The target is the major strawberry allergen Fra a 1-B-like protein from Lycium.

Target sequence: MRGMKGEIVLNIPAEKAWEMYRDNDKISRVNPQMLSKAEYIQGEGEPGTLRRLQLGPALSSYVKQSVEKIEKVEEGRSVTYQVTDGDLRKMYNPYRVTFSFIPVRGSNKQCVAEWKAEYEPITPTIPAPEQARDAALSFLKLFEKTEIHAL

Starting minibinder sequence: MIKEKLKKLFELIEQGEDNEEEVKDFVRDILEEDPTFLHPEDQRYFRAYLNTSPVNSEPIYSILKELLS

All structures and binding outcomes described here come from prediction, and none has been measured.

## Round 1: position 48

Changing the binder's A to Y at position 48 is predicted to diminish binding sharply. In the starting design, which is our reference, A48 lies in helix 3 and nestles against the target's strand residues E7, I8 and V112. The variant cannot be placed on the target with confidence. Alanine offers only a methyl group, and a likely reading is that an aromatic ring has no room where the two proteins come so close. The change is dropped.

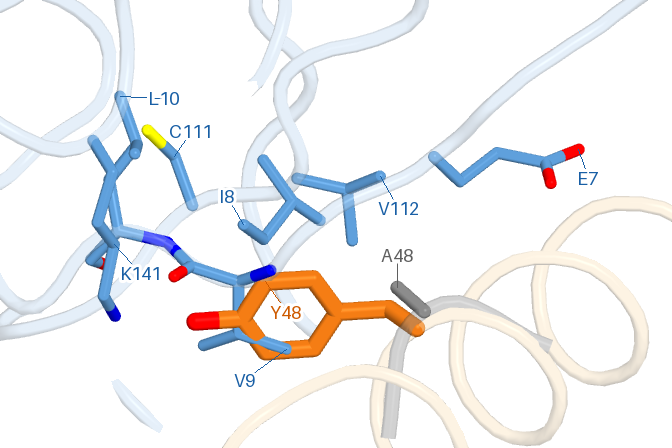
A to Y at position 48, laid onto the reference pose near target E7, I8, V9 and V112, with the old side chain gray, the new one orange and the target's residues blue. Only one of the repeated predictions is pictured each time, with dashes for its possible hydrogen bonds; the description keeps to bonds found in a majority of the models.

## Round 2: position 45

With Y to G at position 45, predicted affinity falls steeply. The reference's Y45, also in helix 3, rests against the target's V9 and V104, while the glycine variant has no reliable binding pose. Glycine removes the side chain that covers these hydrophobic valines and tends to loosen a helix as well. Either effect could contribute, and Y45 stays.

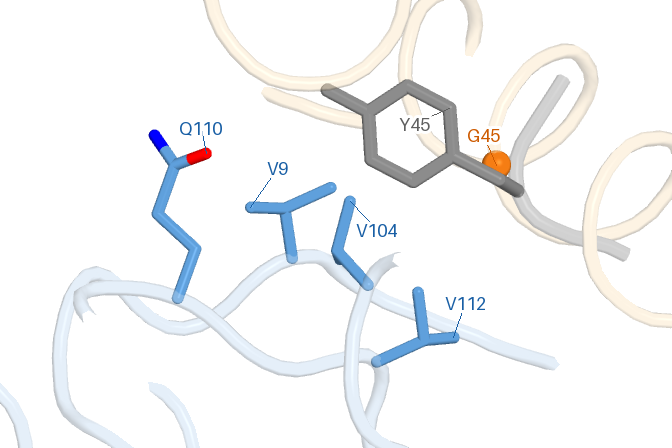
Y to G at position 45, with target V9, V104, Q110 and V112.

## Round 3: position 45

Y to D at position 45 is computed to be highly unfavorable, and the model settles on no clear complex. Aspartate is short and charged, so it probably cannot replace the ring's contact with target V9 and V104. Burying a carboxylate beside valines also means stripping away its water with little in return. The reference is unchanged.

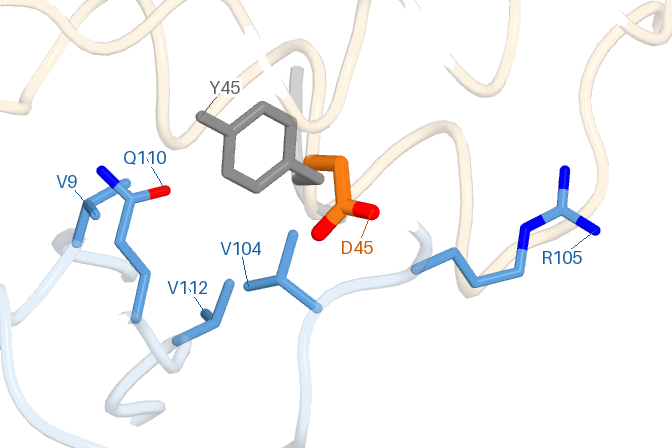
Y to D at position 45, overlaid on the reference pose beside target V9, V104 and R105.

## Round 4: position 3

K to E at position 3 leaves predicted affinity about the same. This binder residue sits in helix 1 and makes no lasting contact with the target as either lysine or glutamate. Even a charge reversal can pass unnoticed away from the interface. With nothing gained, the reference keeps K3.

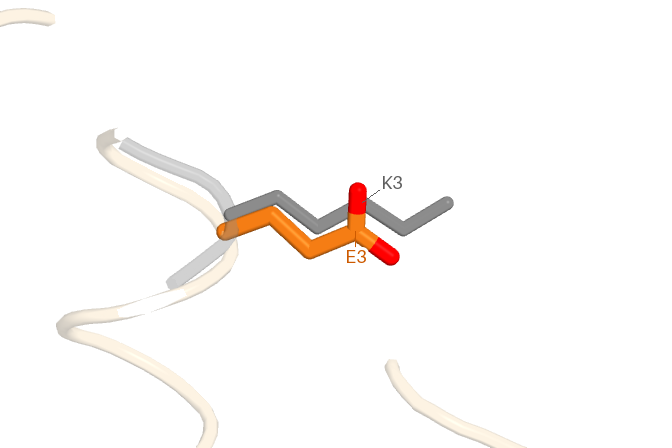
K to E at position 3, with no target residue near enough to be drawn.

## Round 5: position 44

Predicted affinity falls a long way with R to H at position 44. In the reference, R44 extends from helix 3, lies against the target's I102 and V112, and forms a salt bridge with target E114, although it is also near the like-charged R77. The histidine variant yields no trustworthy pose. Arginine combines a long, flexible stem with a positive tip, and the shorter, mostly neutral histidine probably imitates neither well. R44 is retained.

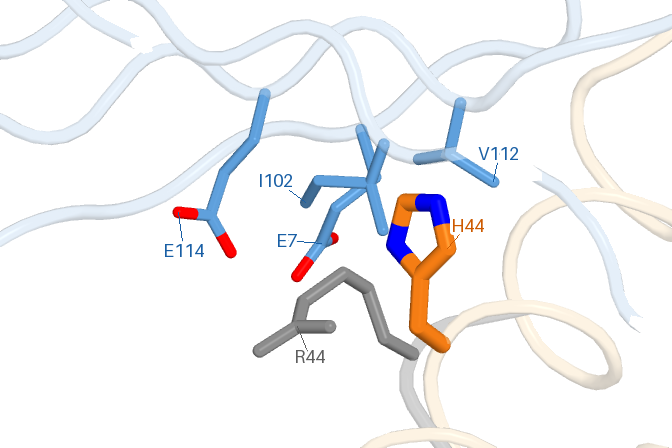
R to H at position 44, placed on the reference pose among target I102, V112 and E114.

## Round 6: position 48

A to M at position 48 is predicted to diminish binding greatly. The close fit of A48 against target E7, I8 and V112 gives way to an uncertain placement of the binder. Methionine is nonpolar and can bend around obstacles, so its result suggests that the difficulty here is size, even for a side chain more adaptable than tyrosine. It is not adopted.

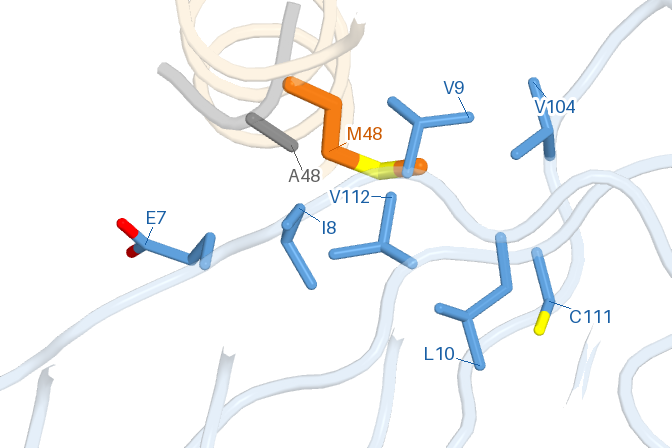
A to M at position 48, superimposed on the reference pose near target E7, I8, V9 and V112.

## Round 7: position 49

Y to E at position 49 is computed to be roughly neutral. The binder's Y49, in helix 3, only grazes target V9. The glutamate lies more fully against that valine, and binder N56 gains a hydrogen bond to target Q110. These additions bring no clear benefit, a reminder that a new contact need not improve a design. The ring appears dispensable at this position, but the reference keeps it.

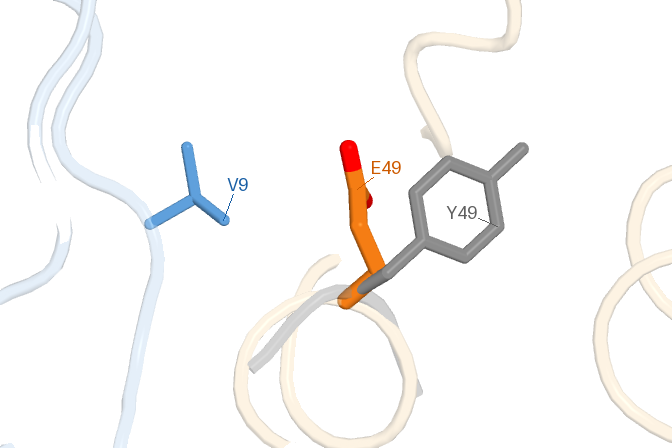
Y to E at position 49, next to target V9.

## Round 8: position 41

Predicted affinity holds about steady with E to Q at position 41. In the reference, this helix 3 glutamate just brushes target R105. Glutamine has a similar shape without the charge, and it forms a hydrogen bond to the backbone of target P103. One modest polar interaction may simply be replacing another. E41 remains in place.

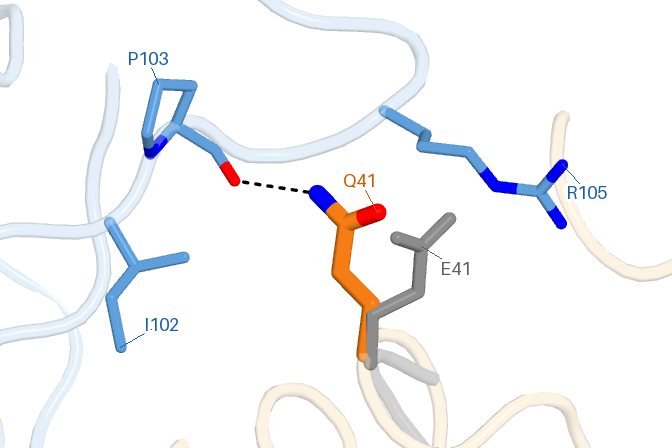
E to Q at position 41, with target I102, P103 and R105.

## Round 9: position 42

D to E at position 42 is computed to be strongly unfavorable. The binder's D42, in helix 3, forms a salt bridge with R105 on a target loop, and the glutamate variant has no dependable pose. The charge is the same and the side chain is only one methylene longer. This suggests that the exact placement of the carboxylate matters, though the contacts alone do not explain so large a loss. D42 stays.

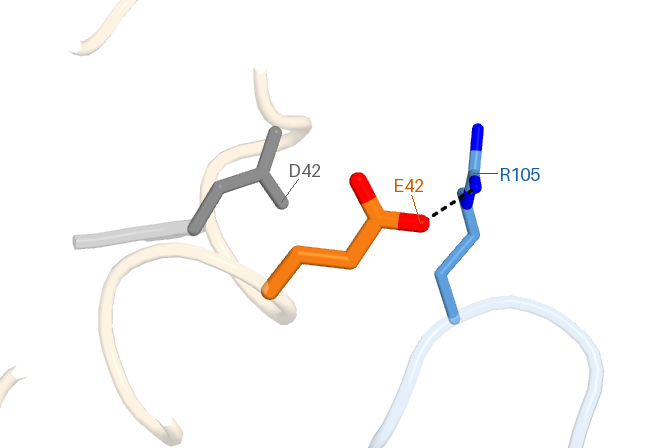
D to E at position 42, beside target R105.

## Round 10: position 52

T to K at position 52 is predicted to diminish binding severely. The binder's T52 lies in the loop after helix 3, where it both touches target V9 and hydrogen bonds to its backbone. With lysine, the prediction loses any definite arrangement of the pair. Threonine holds a hydroxyl and a methyl close to the main chain, and a long, charged side chain is probably unable to serve both roles at such short range. The change is discarded.

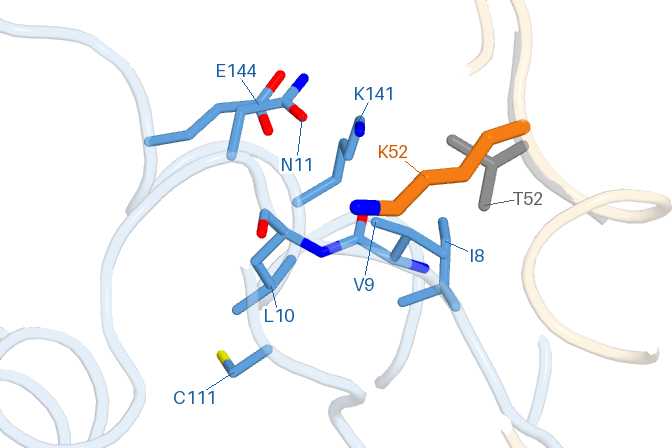
T to K at position 52, laid onto the reference pose near target V9, N11, K141 and E144.

## Round 11: position 44

R to E at position 44 makes predicted affinity fall sharply, leaving no credible pose. A negative charge might suit the target's nearby R77, but it would face E114, the arginine's salt bridge partner. Glutamate also has less hydrocarbon to lay against target I102 and V112. Charge and shape change together, so we cannot tell which matters more. The reference keeps R44.

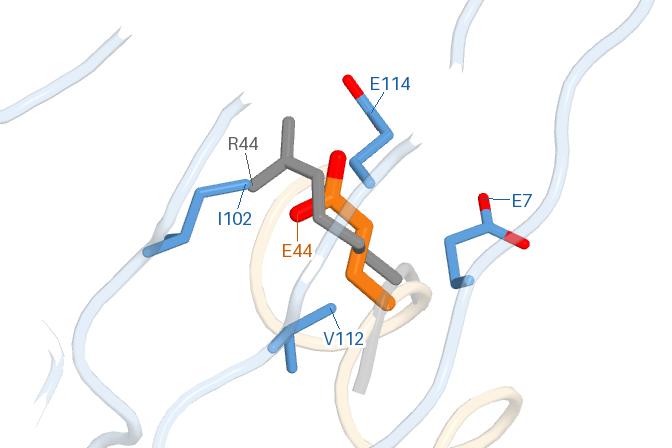
R to E at position 44, overlaid on the reference pose with target I102, V112 and E114.

## Round 12: position 48

A to N at position 48 is computed to be very unfavorable, and the binder's placement becomes unreliable. Asparagine is smaller than tyrosine or methionine, yet it still exceeds alanine and brings a polar amide to the spot formed by target E7, I8 and V112. Even this moderate growth seems to be too much. A48 is retained.

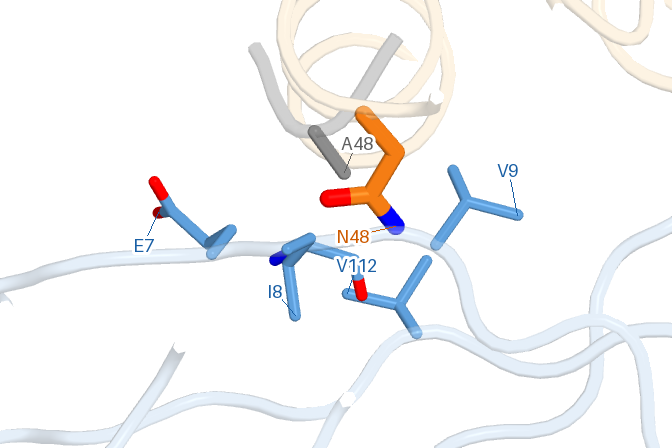
A to N at position 48, set on the reference pose against target E7, I8, V9 and V112.

## Round 13: position 45

Predicted affinity falls heavily with Y to Q at position 45, again without a well-defined complex. Glutamine is uncharged and sits comfortably in helices, so charge and helix weakening cannot be the whole story at this position. What glycine, aspartate and glutamine all lack is a broad ring to cover target V9 and V104, which is the simplest shared explanation. Y45 stays.

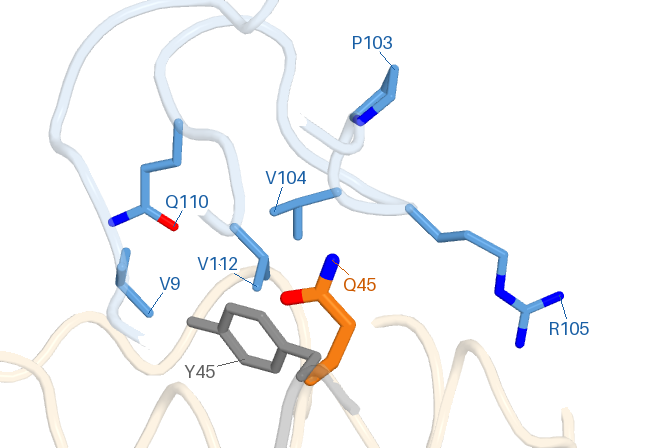
Y to Q at position 45, superimposed on the reference pose near target V9, V104 and Q110.

## Round 14: position 52

T to E at position 52 is predicted to diminish binding, plainly though less drastically than lysine does. No convincing pose remains to replace the threonine's contact and backbone hydrogen bond with target V9. Since long side chains of either charge fare worse, the site probably favors threonine's compact shape and its hydroxyl. The reference is unchanged.

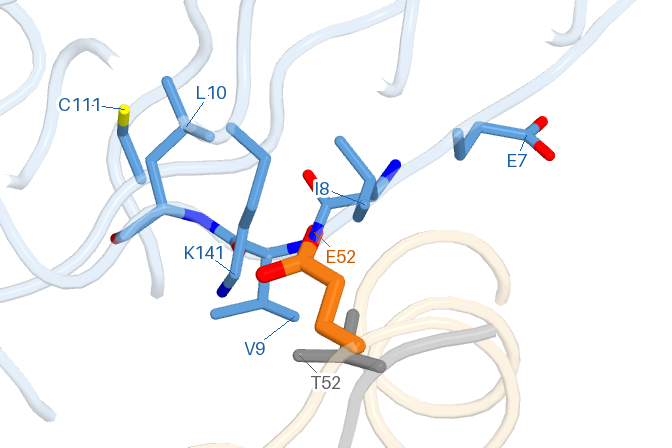
T to E at position 52, placed on the reference pose near target I8, V9 and K141.

## Round 15: position 48

A to D at position 48 is computed to be deeply unfavorable, with the binding mode left unresolved. Aspartate would bring a negative charge next to target E7 and the nonpolar I8 and V112. That may add to the cost, but aromatic, aliphatic and neutral polar replacements also fare badly. All are larger than alanine, so crowding is the likeliest common cause. A48 remains.

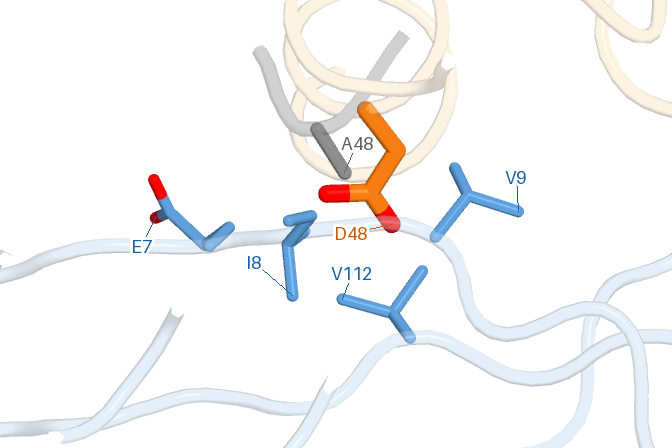
A to D at position 48, laid onto the reference pose beside target E7, I8 and V112.

## Round 16: position 44

R to Y at position 44 is predicted to diminish binding by a wide margin, and no pose can be trusted. Tyrosine has ample nonpolar surface for target I102 and V112, but it is rigid and uncharged. Together with histidine and glutamate, it suggests that the site wants arginine's slender reach, its positive charge, or both. R44 is kept.

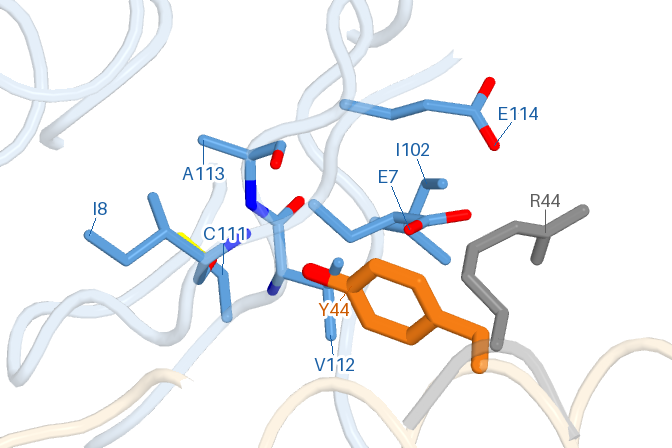
R to Y at position 44, overlaid on the reference pose among target I102, V112 and E114.

## Round 17: position 47

With R to E at position 47, predicted affinity falls dramatically. The binder's R47, in helix 3, lies along target E7 and forms a salt bridge with it, despite the positive target K5 nearby. The variant cannot be positioned reliably. Reversing the charge would turn attraction to E7 into repulsion, and any help from K5 apparently does not compensate. R47 stays.

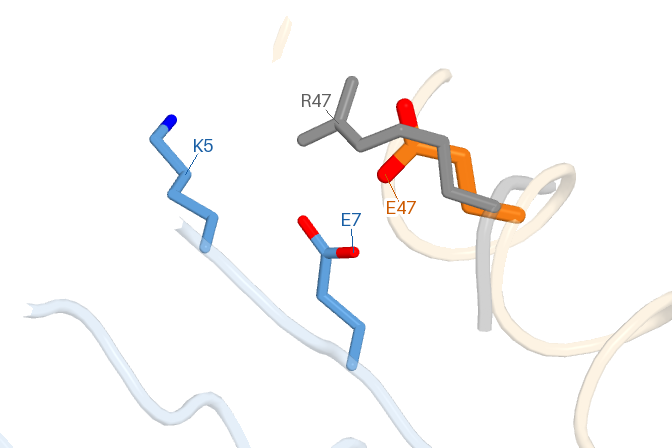
R to E at position 47, set on the reference pose near target K5 and E7.

## Round 18: position 59

P to H at position 59 is predicted to boost binding greatly. In helix 4 of the binder, P59 touches target V104. Histidine instead hydrogen bonds to the backbone of target R105 and lies against G106 and S107 in the same loop. Elsewhere, binder H39 comes to rest against R105, Y45 reaches target Q110, and N56 gains a backbone hydrogen bond with Q110. The salt bridge between binder R44 and target E114 is lost, so that pairing is evidently not essential.

Histidine's ring can form hydrogen bonds that proline's side chain cannot, and removing proline also frees the backbone. Either could help the binder settle against this loop. The variant becomes the new reference.

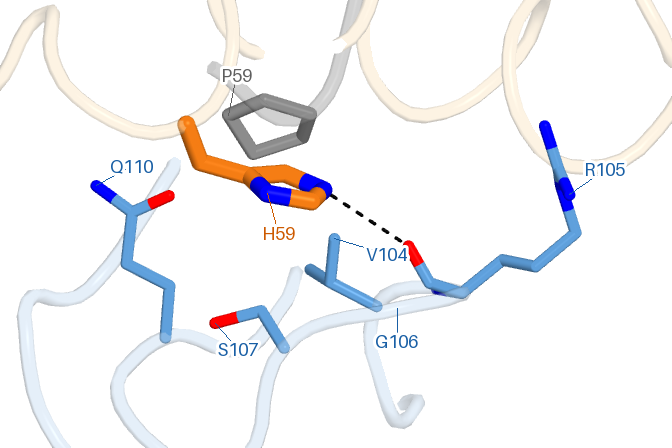
P to H at position 59, with target V104, R105, G106, S107 and Q110.

## Round 19: position 55

V to G at position 55, made on the reference carrying H59, is computed to be clearly favorable. The binder's V55 sits in a loop and touches target V9, whereas glycine has no persistent target contact. Binder E41 gains a salt bridge with target R105, and H59 shifts from G106 and S107 onto V104. The backbone hydrogen bond between N56 and target Q110 disappears.

The local contacts do not explain the gain. Glycine's flexibility may let the loop relax and the neighboring helices seat better. The change is carried forward.

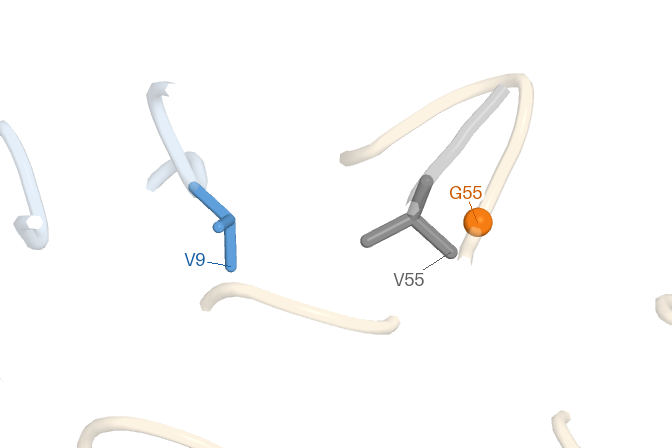
V to G at position 55, near target V9.

## What the target wants

The best design overall combines P to H at position 59 with V to G at position 55. Its predicted binding is far better than that of the start, and its interface is modelled with confidence.

Final sequence: MIKEKLKKLFELIEQGEDNEEEVKDFVRDILEEDPTFLHPEDQRYFRAYLNTSPGNSEHIYSILKELLS

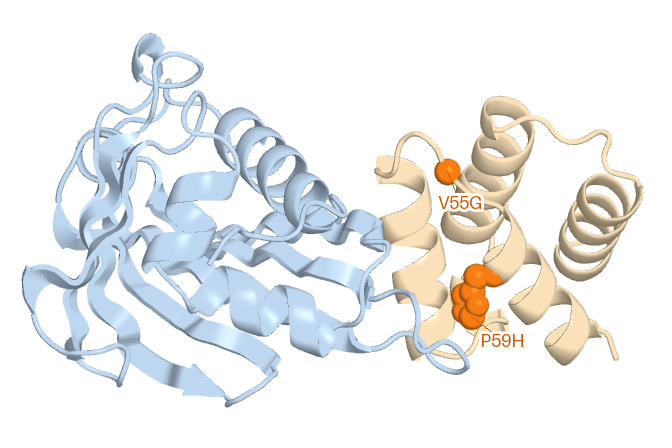
The whole final complex, with the target pale blue, the binder pale orange and the side chains that differ from the start as orange spheres.

The predictions favor a binder whose helix 3 fits closely against the target's strands. Position 48 calls for a very small side chain against target E7, I8 and V112. Position 45 favors tyrosine, which covers target V9 and V104 and, in the final design, hydrogen bonds to Q110. Position 44 favors arginine lying across target I102 and V112. Just beyond, binder N51 and T52 hydrogen bond to the backbone of target E7 and V9 respectively, with N51 also touching L137. Threonine is preferred over the replacements tried at 52, while 51 is untested.

Complementary charges flank this core. Binder R47 pairs with target E7, and binder E41, D42 and E66 pair with target R105. Among these acidic residues, the predictions specifically favor aspartate over glutamate at 42. They also favor histidine at 59 beside the target's V104 loop and, with that histidine present, glycine at 55. Positions 3, 41 and 49 tolerate the changes tried in the starting design.

The changes to avoid, according to the predictions, are enlarging A48, removing the ring at 45, replacing either arginine at 44 or 47 with an acid, putting a ring at 44, lengthening D42, and placing a long charged side chain at 52.